The target was large ribosomal subunit protein eL19 from Candidatus Woesearchaeota archaeon.

Target sequence: MLKVQRRLAAQIMKCGINRVKFDSSRMDDIKEAITKRDVKSLISSGAISKGRGLNASRFWARLRKEQKSYNKQKGHGSRKGKRTARLNSKRTWINKIRLQRRYLKSLRDSNAIATHSYHELYMKSKGGFFRSLRHLKLYLNERGLVKDEKR

Starting minibinder sequence: GLAVLKELWQEVKEDVIQTDEGFDLMIEFDEFFDDVMLEDEDDDGEITQEQFNKFMELMERAFEILQ

In silico complex, binder last:
Amino acid sequence: MLKVQRRLAAQIMKCGINRVKFDSSRMDDIKEAITKRDVKSLISSGAISKGRGLNASRFWARLRKEQKSYNKQKGHGSRKGKRTARLNSKRTWINKIRLQRRYLKSLRDSNAIATHSYHELYMKSKGGFFRSLRHLKLYLNERGLVKDEKR
Amino acid sequence: GLAVLKELWQEVKEDVIQTDEGFDLMIEFDEFFDDVMLEDEDDDGEITQEQFNKFMELMERAFEILQ
């Protein structure tokens, strides 16, 4: 419901979307805010605030608990010798994604795309948006994101 | 297991990737998880102590970015 306000607030406060906290008593004012200026004003007045992030000590306690339970005494995690079609699928998928990431990184390193474009494309690749490296290259051409790539 | 580590990372990922430094760290997390998945031939989600220690190292860096 408040997607625009939440997104804008997260951008302004430089925090994750989940950390954006709305004052429930001022929800009507928040619903009417649609510009960065409106949201910034609400942040200044306290109607929108940065909520508590992950409690680091509790997080580390959970992680420490996992470490204790995860310690393997058999030492054969990858030695079961069982292979399935699912493993080959995972390998194929990972290889595809790594190819796309390598291409995107080369474009960033050569300054062929802006850093913000690189971030967006990386996340799209991670989400499976691009079926192949060729699809990624076509997408770049359609959007004009790469300036002088001859393709 | 591996699923738990992924869940823990997901809890902080959105906050971490708000900076360019955090985004690069996410790339390291992604490569770590991919490597672990490729090594998990039985698909049982088991990881080694070395892999867990690597996750811990990445997580410490994530919290440094968060403050």

All structures and changes in binding described here were predicted by computation, and none was measured.

## Mutant 1

The binder received tyrosine in place of Asp43 and leucine in place of Glu46. Asp43, in a loop, had formed salt bridges with target Arg86 and Lys90, while Glu46, in helix 3, had grazed target Tyr70 and Gly77.

Predicted binding was essentially unchanged, so the starting design remained the baseline. The tyrosine rested against target Lys90, and the leucine skimmed Gln73 and Lys74. New packing may have offset the lost salt bridges.

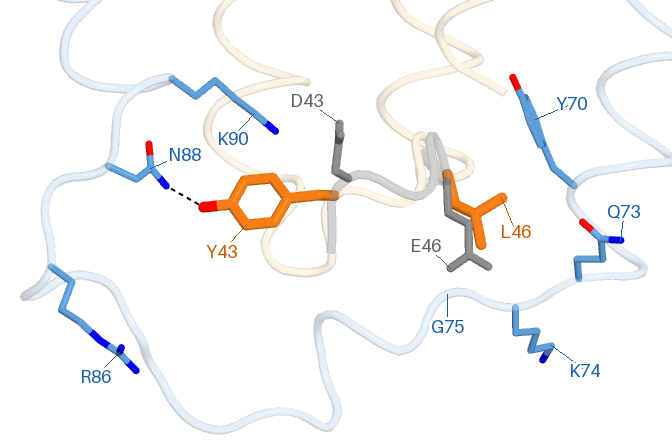
Tyrosine in place of Asp43 and leucine in place of Glu46 (old side chains gray, new ones orange), with target Lys74, Arg86 and Lys90 (blue). Only one of the repeated predictions is pictured each time, with dashes for its possible hydrogen bonds; only those that persist from model to model count as bonds in the text.

## Mutant 2

Helix 3 took isoleucine in place of Gln49 and methionine in place of Phe63. The glutamine had brushed target Gln67 and Asn71, and the phenylalanine had covered target Ala56, Phe59 and Trp60.

The calculation had no real preference, and neither swap was kept. The isoleucine reached target Tyr70, but the methionine missed Ala56, and binder Phe52 and Phe55 left target Leu63. Gains and losses plausibly cancelled.

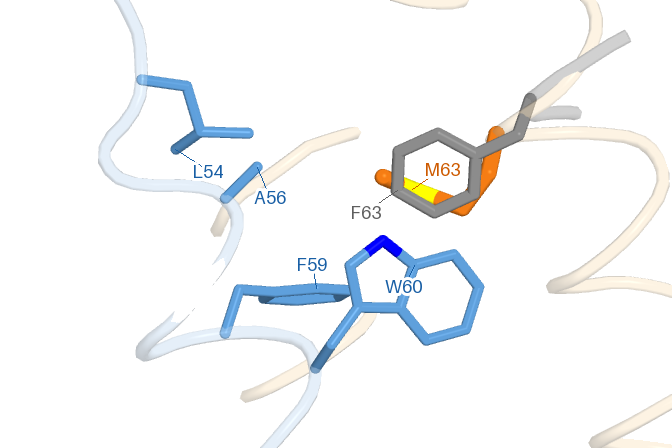
Methionine in place of Phe63, with target Ala56, Phe59 and Trp60.

## Mutant 3

Isoleucine went in place of both Phe52 and Phe63. The first ring had lain against target Leu63, Glu66 and Gln67, the second against Ala56, Phe59 and Trp60.

By the score, this mutant was level with the baseline, which stayed. Binder Ile52 met target Gln67 and Tyr70, and Ile63 met target Leu54 and Trp60. These positions apparently tolerated a smaller hydrophobic side chain that found other partners.

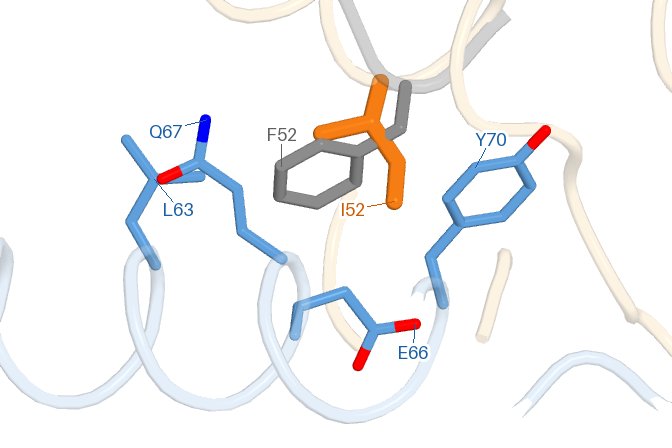
Isoleucine in place of Phe52, with target Leu63, Gln67 and Tyr70.

## Mutant 4

The swaps were aspartate in place of Glu11, in helix 1, and histidine in place of Leu38, in helix 2. Glu11 had paired with target Arg62, and Leu38 had leaned on target Arg91 and Ile94.

Predicted binding was weaker, and both were dropped. The histidine kept the leucine's partners and hydrogen-bonded to Arg91, but the aspartate, one carbon shorter than glutamate, hardly reached Arg62. The lost salt bridge was a likely cost, though a polar ring beside Ile94 may have contributed.

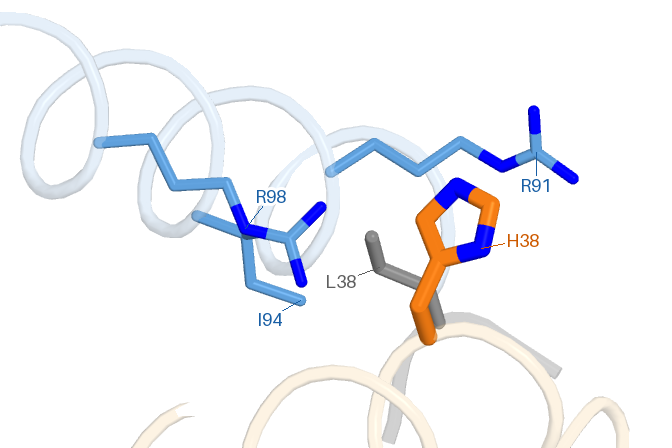
Histidine in place of Leu38, with target Arg91, Ile94 and Arg98.

## Mutant 5

Phenylalanine was put in place of both Leu8 and Asp42. Leu8, in helix 1, had touched target Phe59 and Leu63, while Asp42, in the loop, had hydrogen-bonded to the backbone of target Lys80.

The pair was predicted to boost binding, and this mutant became the baseline. Binder Phe8 kept the leucine's contacts and added target Arg62 and Glu66, while Phe42 lay along target Lys80. Binder Asn53 also gained a hydrogen bond to target Gln67. Broader coverage of the target helix may have helped, although neither swap was tested alone.

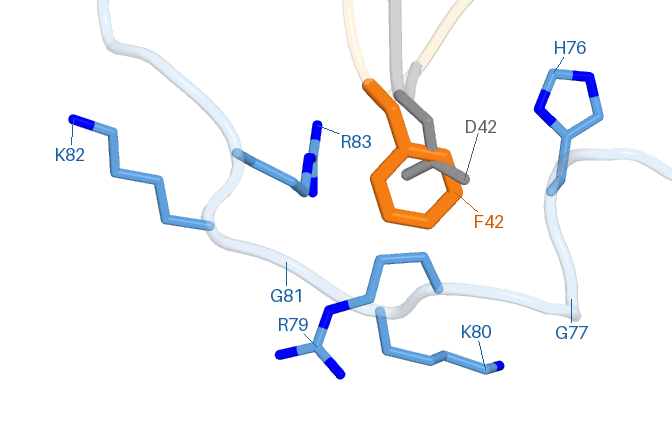
Phenylalanine in place of Asp42, with target Arg79, Lys80 and Arg83.

## Mutant 6

Next came histidine in place of Phe42 and glutamine in place of Glu60. The ring had rested on target Lys80, and the glutamate, in helix 3, on target Trp60.

The model found this mutant about as likely to bind, so the baseline held. The histidine only brushed target Arg79 and Lys80, and the glutamine stayed on Trp60. Neither close packing at binder position 42 nor the charge at 60 seemed essential.

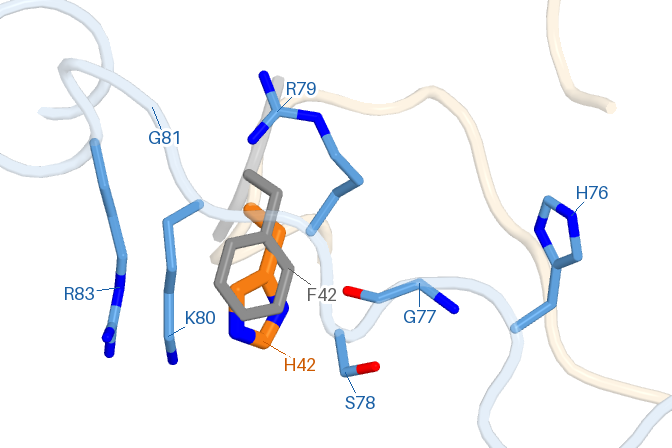
Histidine in place of Phe42, with target Arg79 and Lys80.

## Mutant 7

Tyrosine stood in place of both Leu38 and Glu41. The leucine had contacted target Arg91 and Ile94, and the loop glutamate had just reached target Arg83 and Leu87.

Little changed in predicted binding, and the swaps were set aside. Binder Tyr38 kept both partners and added a hydrogen bond to Arg91 involving the backbone, while Tyr41 settled against Arg83 and Leu87. Binder Met37 lost target Lys90, perhaps offsetting those gains.

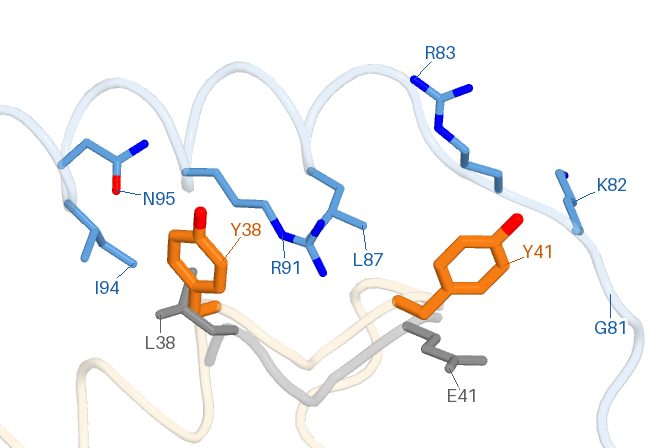
Tyrosine in place of Leu38 and Glu41, with target Arg83, Leu87, Arg91 and Ile94.

## Mutant 8

This mutant carried lysine in place of Gln49 and aspartate in place of Asn53, both in helix 3. Gln49 had grazed target Asn71, and Asn53 had hydrogen-bonded to target Gln67.

It was neither favored nor disfavored by the calculation, leaving the baseline intact. Both new side chains made only faint contact. A backbone hydrogen bond between binder Thr48 and target Tyr70 may have made up for the bond lost at Gln67.

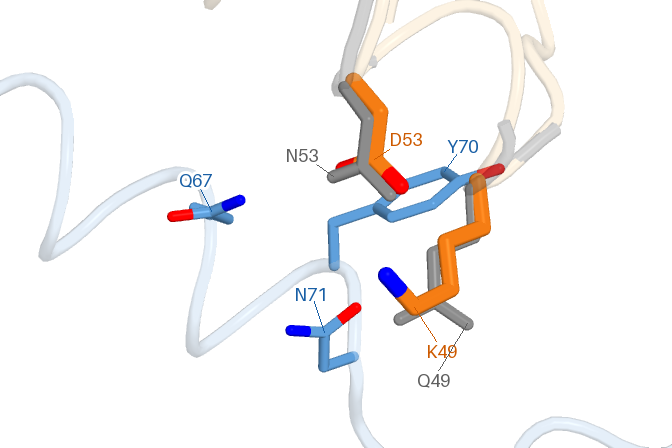
Lysine in place of Gln49 and aspartate in place of Asn53, with target Gln67, Tyr70 and Asn71.

## Mutant 9

Helix 1 received threonine in place of Val4 and leucine in place of Phe8. The valine had touched target Glu66, and the ring had spanned target Phe59, Arg62, Leu63 and Glu66.

The result was inferior by the score and was discarded. The threonine still met Glu66, but the leucine fell short of it, and binder Asn53 lost its hydrogen bond to target Gln67. This suggested that the larger ring mattered, though a cost from threonine could not be excluded.

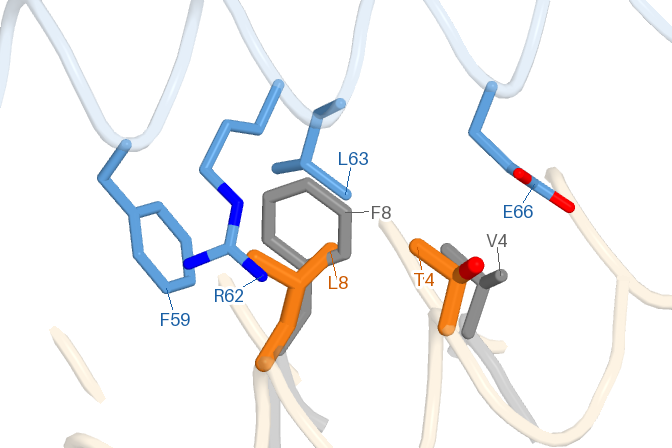
Threonine in place of Val4 and leucine in place of Phe8, with target Phe59, Arg62, Leu63 and Glu66.

## Mutant 10

Leucine in place of Phe8 was now paired with arginine in place of Glu46. Phe8 had covered the target helix from Phe59 to Glu66, whereas Glu46 had lacked a lasting partner.

By the model, this mutant was less likely to bind, and the baseline stood. The leucine again missed Glu66, and the arginine brought a positive charge close to target Arg79. Reduced packing, repulsion or both could have been responsible.

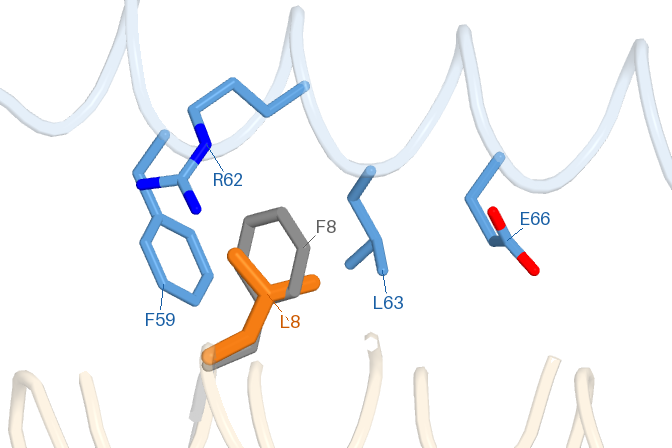
Leucine in place of Phe8, with target Phe59, Arg62, Leu63 and Glu66.

## Mutant 11

Helix 2 took valine in place of Ile27 and isoleucine in place of Met37. Ile27 had sat against target Tyr118 and Tyr122, and Met37 against target Lys90 and Ile94.

The calculation favored the pair, and both entered the baseline. The valine kept only Tyr122, binder Phe23 picked up Tyr118, and the isoleucine retained the methionine's partners. The smaller valine may have made room for Phe23, but the contacts did not clearly explain the gain.

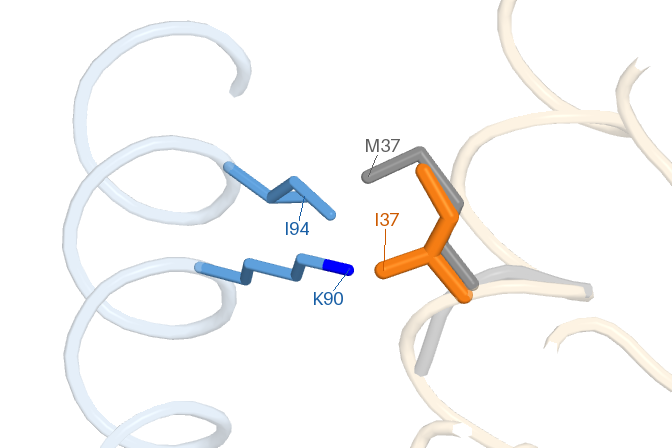
Isoleucine in place of Met37, with target Lys90 and Ile94.

## Mutant 12

The swaps were methionine in place of Phe8 and lysine in place of Glu31. Phe8 had lain across target Phe59, Arg62, Leu63 and Glu66. Glu31, in helix 2, had formed salt bridges with target Arg98 and Arg101.

Together they were predicted to diminish binding, so neither was retained. Methionine, like leucine, failed to reach Glu66, and the lysine gave up both salt bridges while placing its positive charge near Arg98. Each probably carried a cost.

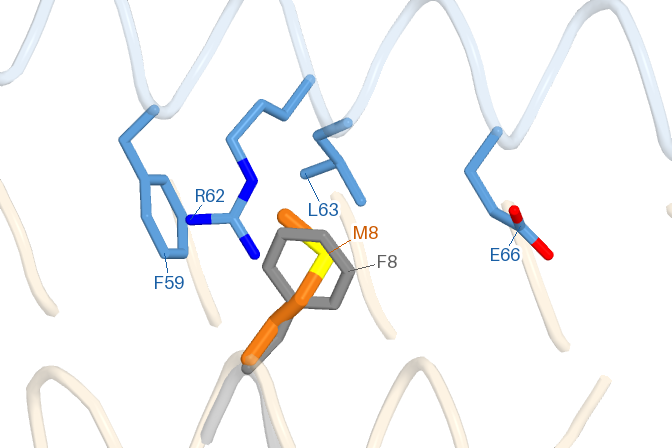
Methionine in place of Phe8, with target Phe59, Arg62, Leu63 and Glu66.

## Mutant 13

Threonine went in place of Asp24 and arginine in place of Glu31. In helix 2, the aspartate had paired with target Arg108, and the glutamate with target Arg98 and Arg101.

This mutant was disfavored by the calculation and went no further. The threonine found no stable partner, and the arginine scarcely met Arg98. As with the lysine swap, the likely lesson was that this arginine-rich surface suited acidic partners.

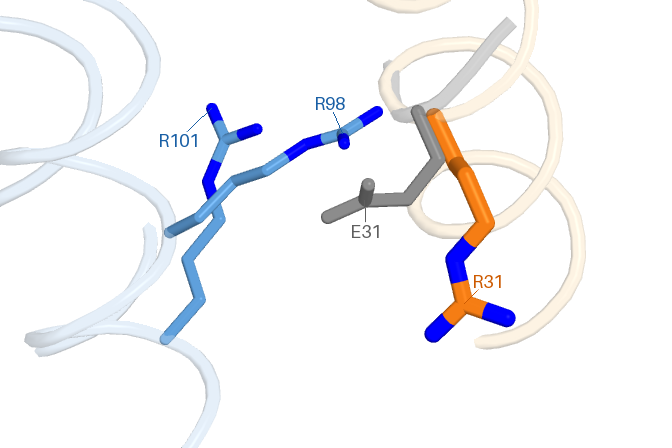
Arginine in place of Glu31, with target Arg98 and Arg101.

## Mutant 14

The binder received alanine in place of Glu41 and tryptophan in place of Thr48. Glu41 had skimmed target Lys82, Arg83 and Leu87, while Thr48, early in helix 3, had made no consistent contact.

Predicted binding was stronger, making this the new baseline. The tryptophan lay against target Tyr70, which binder Ile47 no longer touched, and the alanine had no regular partner. Binder Asp40 gained target Leu87, while Asp43 lost its salt bridge to target Lys90. Aromatic packing was a plausible reason for the gain, though the loop swap may have shared in it.

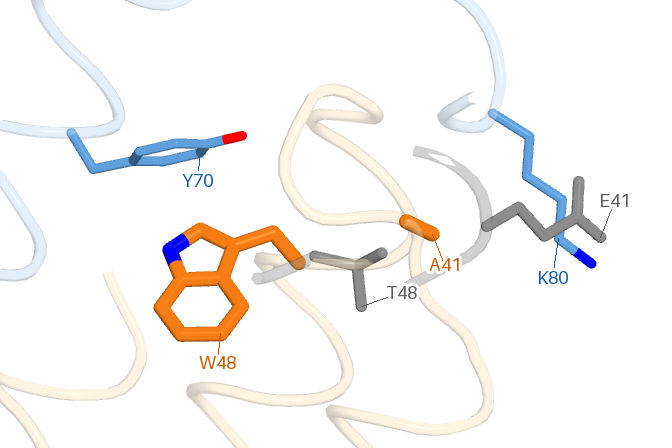
Alanine in place of Glu41 and tryptophan in place of Thr48, with target Tyr70 and Lys80 and the old binder overlaid on the new pose.

## Mutant 15

Glutamate was put in place of Asp40 and phenylalanine in place of Met59. The loop aspartate had rested on target Leu87, and the helix 3 methionine on target Phe59 and Trp60.

By the score the mutant was inferior, and the baseline was kept. The new ring added target Leu63 to the methionine's contacts, but the glutamate left Leu87 and binder Asn53 lost its bond to target Gln67. Those losses may have outweighed the extra packing.

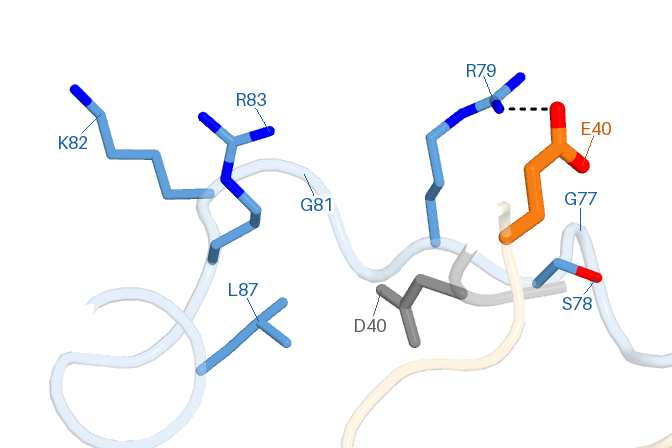
Glutamate in place of Asp40, with target Arg83 and Leu87.

## Mutant 16

This mutant had phenylalanine in place of Leu38 and tryptophan in place of Phe42. The leucine had lain against target Arg91 and Ile94, while Phe42 by now only grazed target Tyr70.

Predicted binding was far weaker, and both swaps were dropped. Binder Phe38 kept the leucine's partners, and Trp42 hardly reached target Arg79. Binder Glu31 lost its backbone hydrogen bond with target Arg98, and Asp40 left target Leu87. Since tyrosine had been tolerated at 38, the tryptophan or the combined bulk may have disturbed the loop, but the contacts did not explain so large a drop.

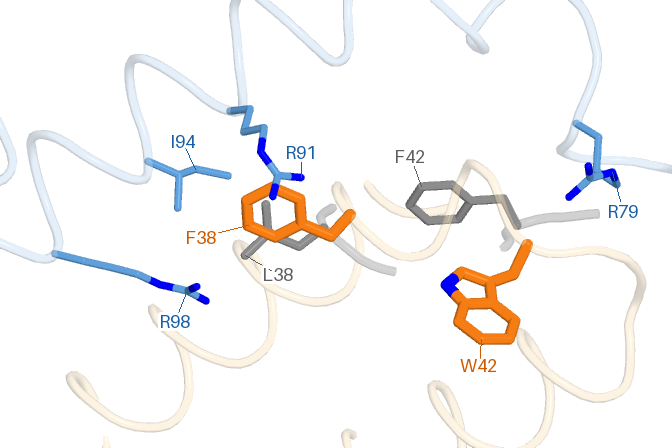
Phenylalanine in place of Leu38 and tryptophan in place of Phe42, with target Arg79, Arg91, Ile94 and Arg98.

## What the predictions favored

The best design was mutant 14, far superior to the start by the score. It carried forward Phe8, Val27, Ile37, Ala41, Phe42 and Trp48.

Final sequence: GLAVLKEFWQEVKEDVIQTDEGFDLMVEFDEFFDDVILEDAFDDGEIWQEQFNKFMELMERAFEILQ

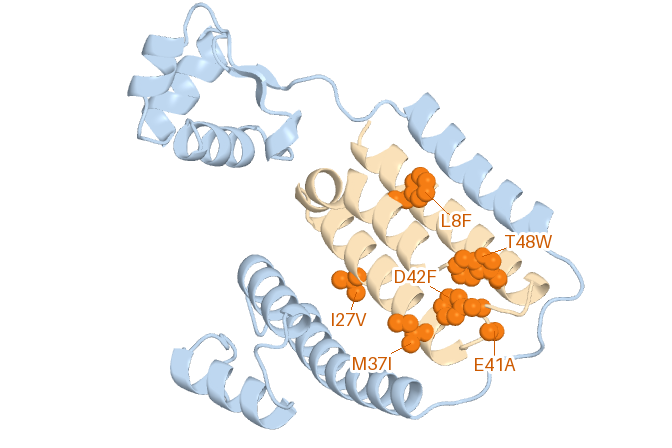
The final complex, with the target pale blue, the binder pale orange and side chains that differ from the start as orange spheres.

Along the target helix running through Phe59, Trp60, Leu63 and Tyr70, the predictions favored hydrophobic coverage. Binder Phe8 and Trp48 supplied large rings, supported by Phe52, Phe55, Met56, Met59 and Phe63, with isoleucine tolerated at 52 and 63. In helix 2, binder Phe23, Met26 and Val27 covered the patch around target Tyr122, while the aliphatic Ile37 and Leu38 met target Ile94.

They also favored acidic side chains facing the target's positive charges: binder Glu11 at target Arg62, Asp24 at target Arg108, and Asp30, Glu31, Asp34 and Asp35 around target Arg98, Arg101 and Lys126.

Because swaps came in pairs, individual liabilities remained inferences. The predictions argued against leucine or methionine at binder position 8, a shorter acid at 11, a positive charge at 31, and phenylalanine at 38 combined with tryptophan at 42.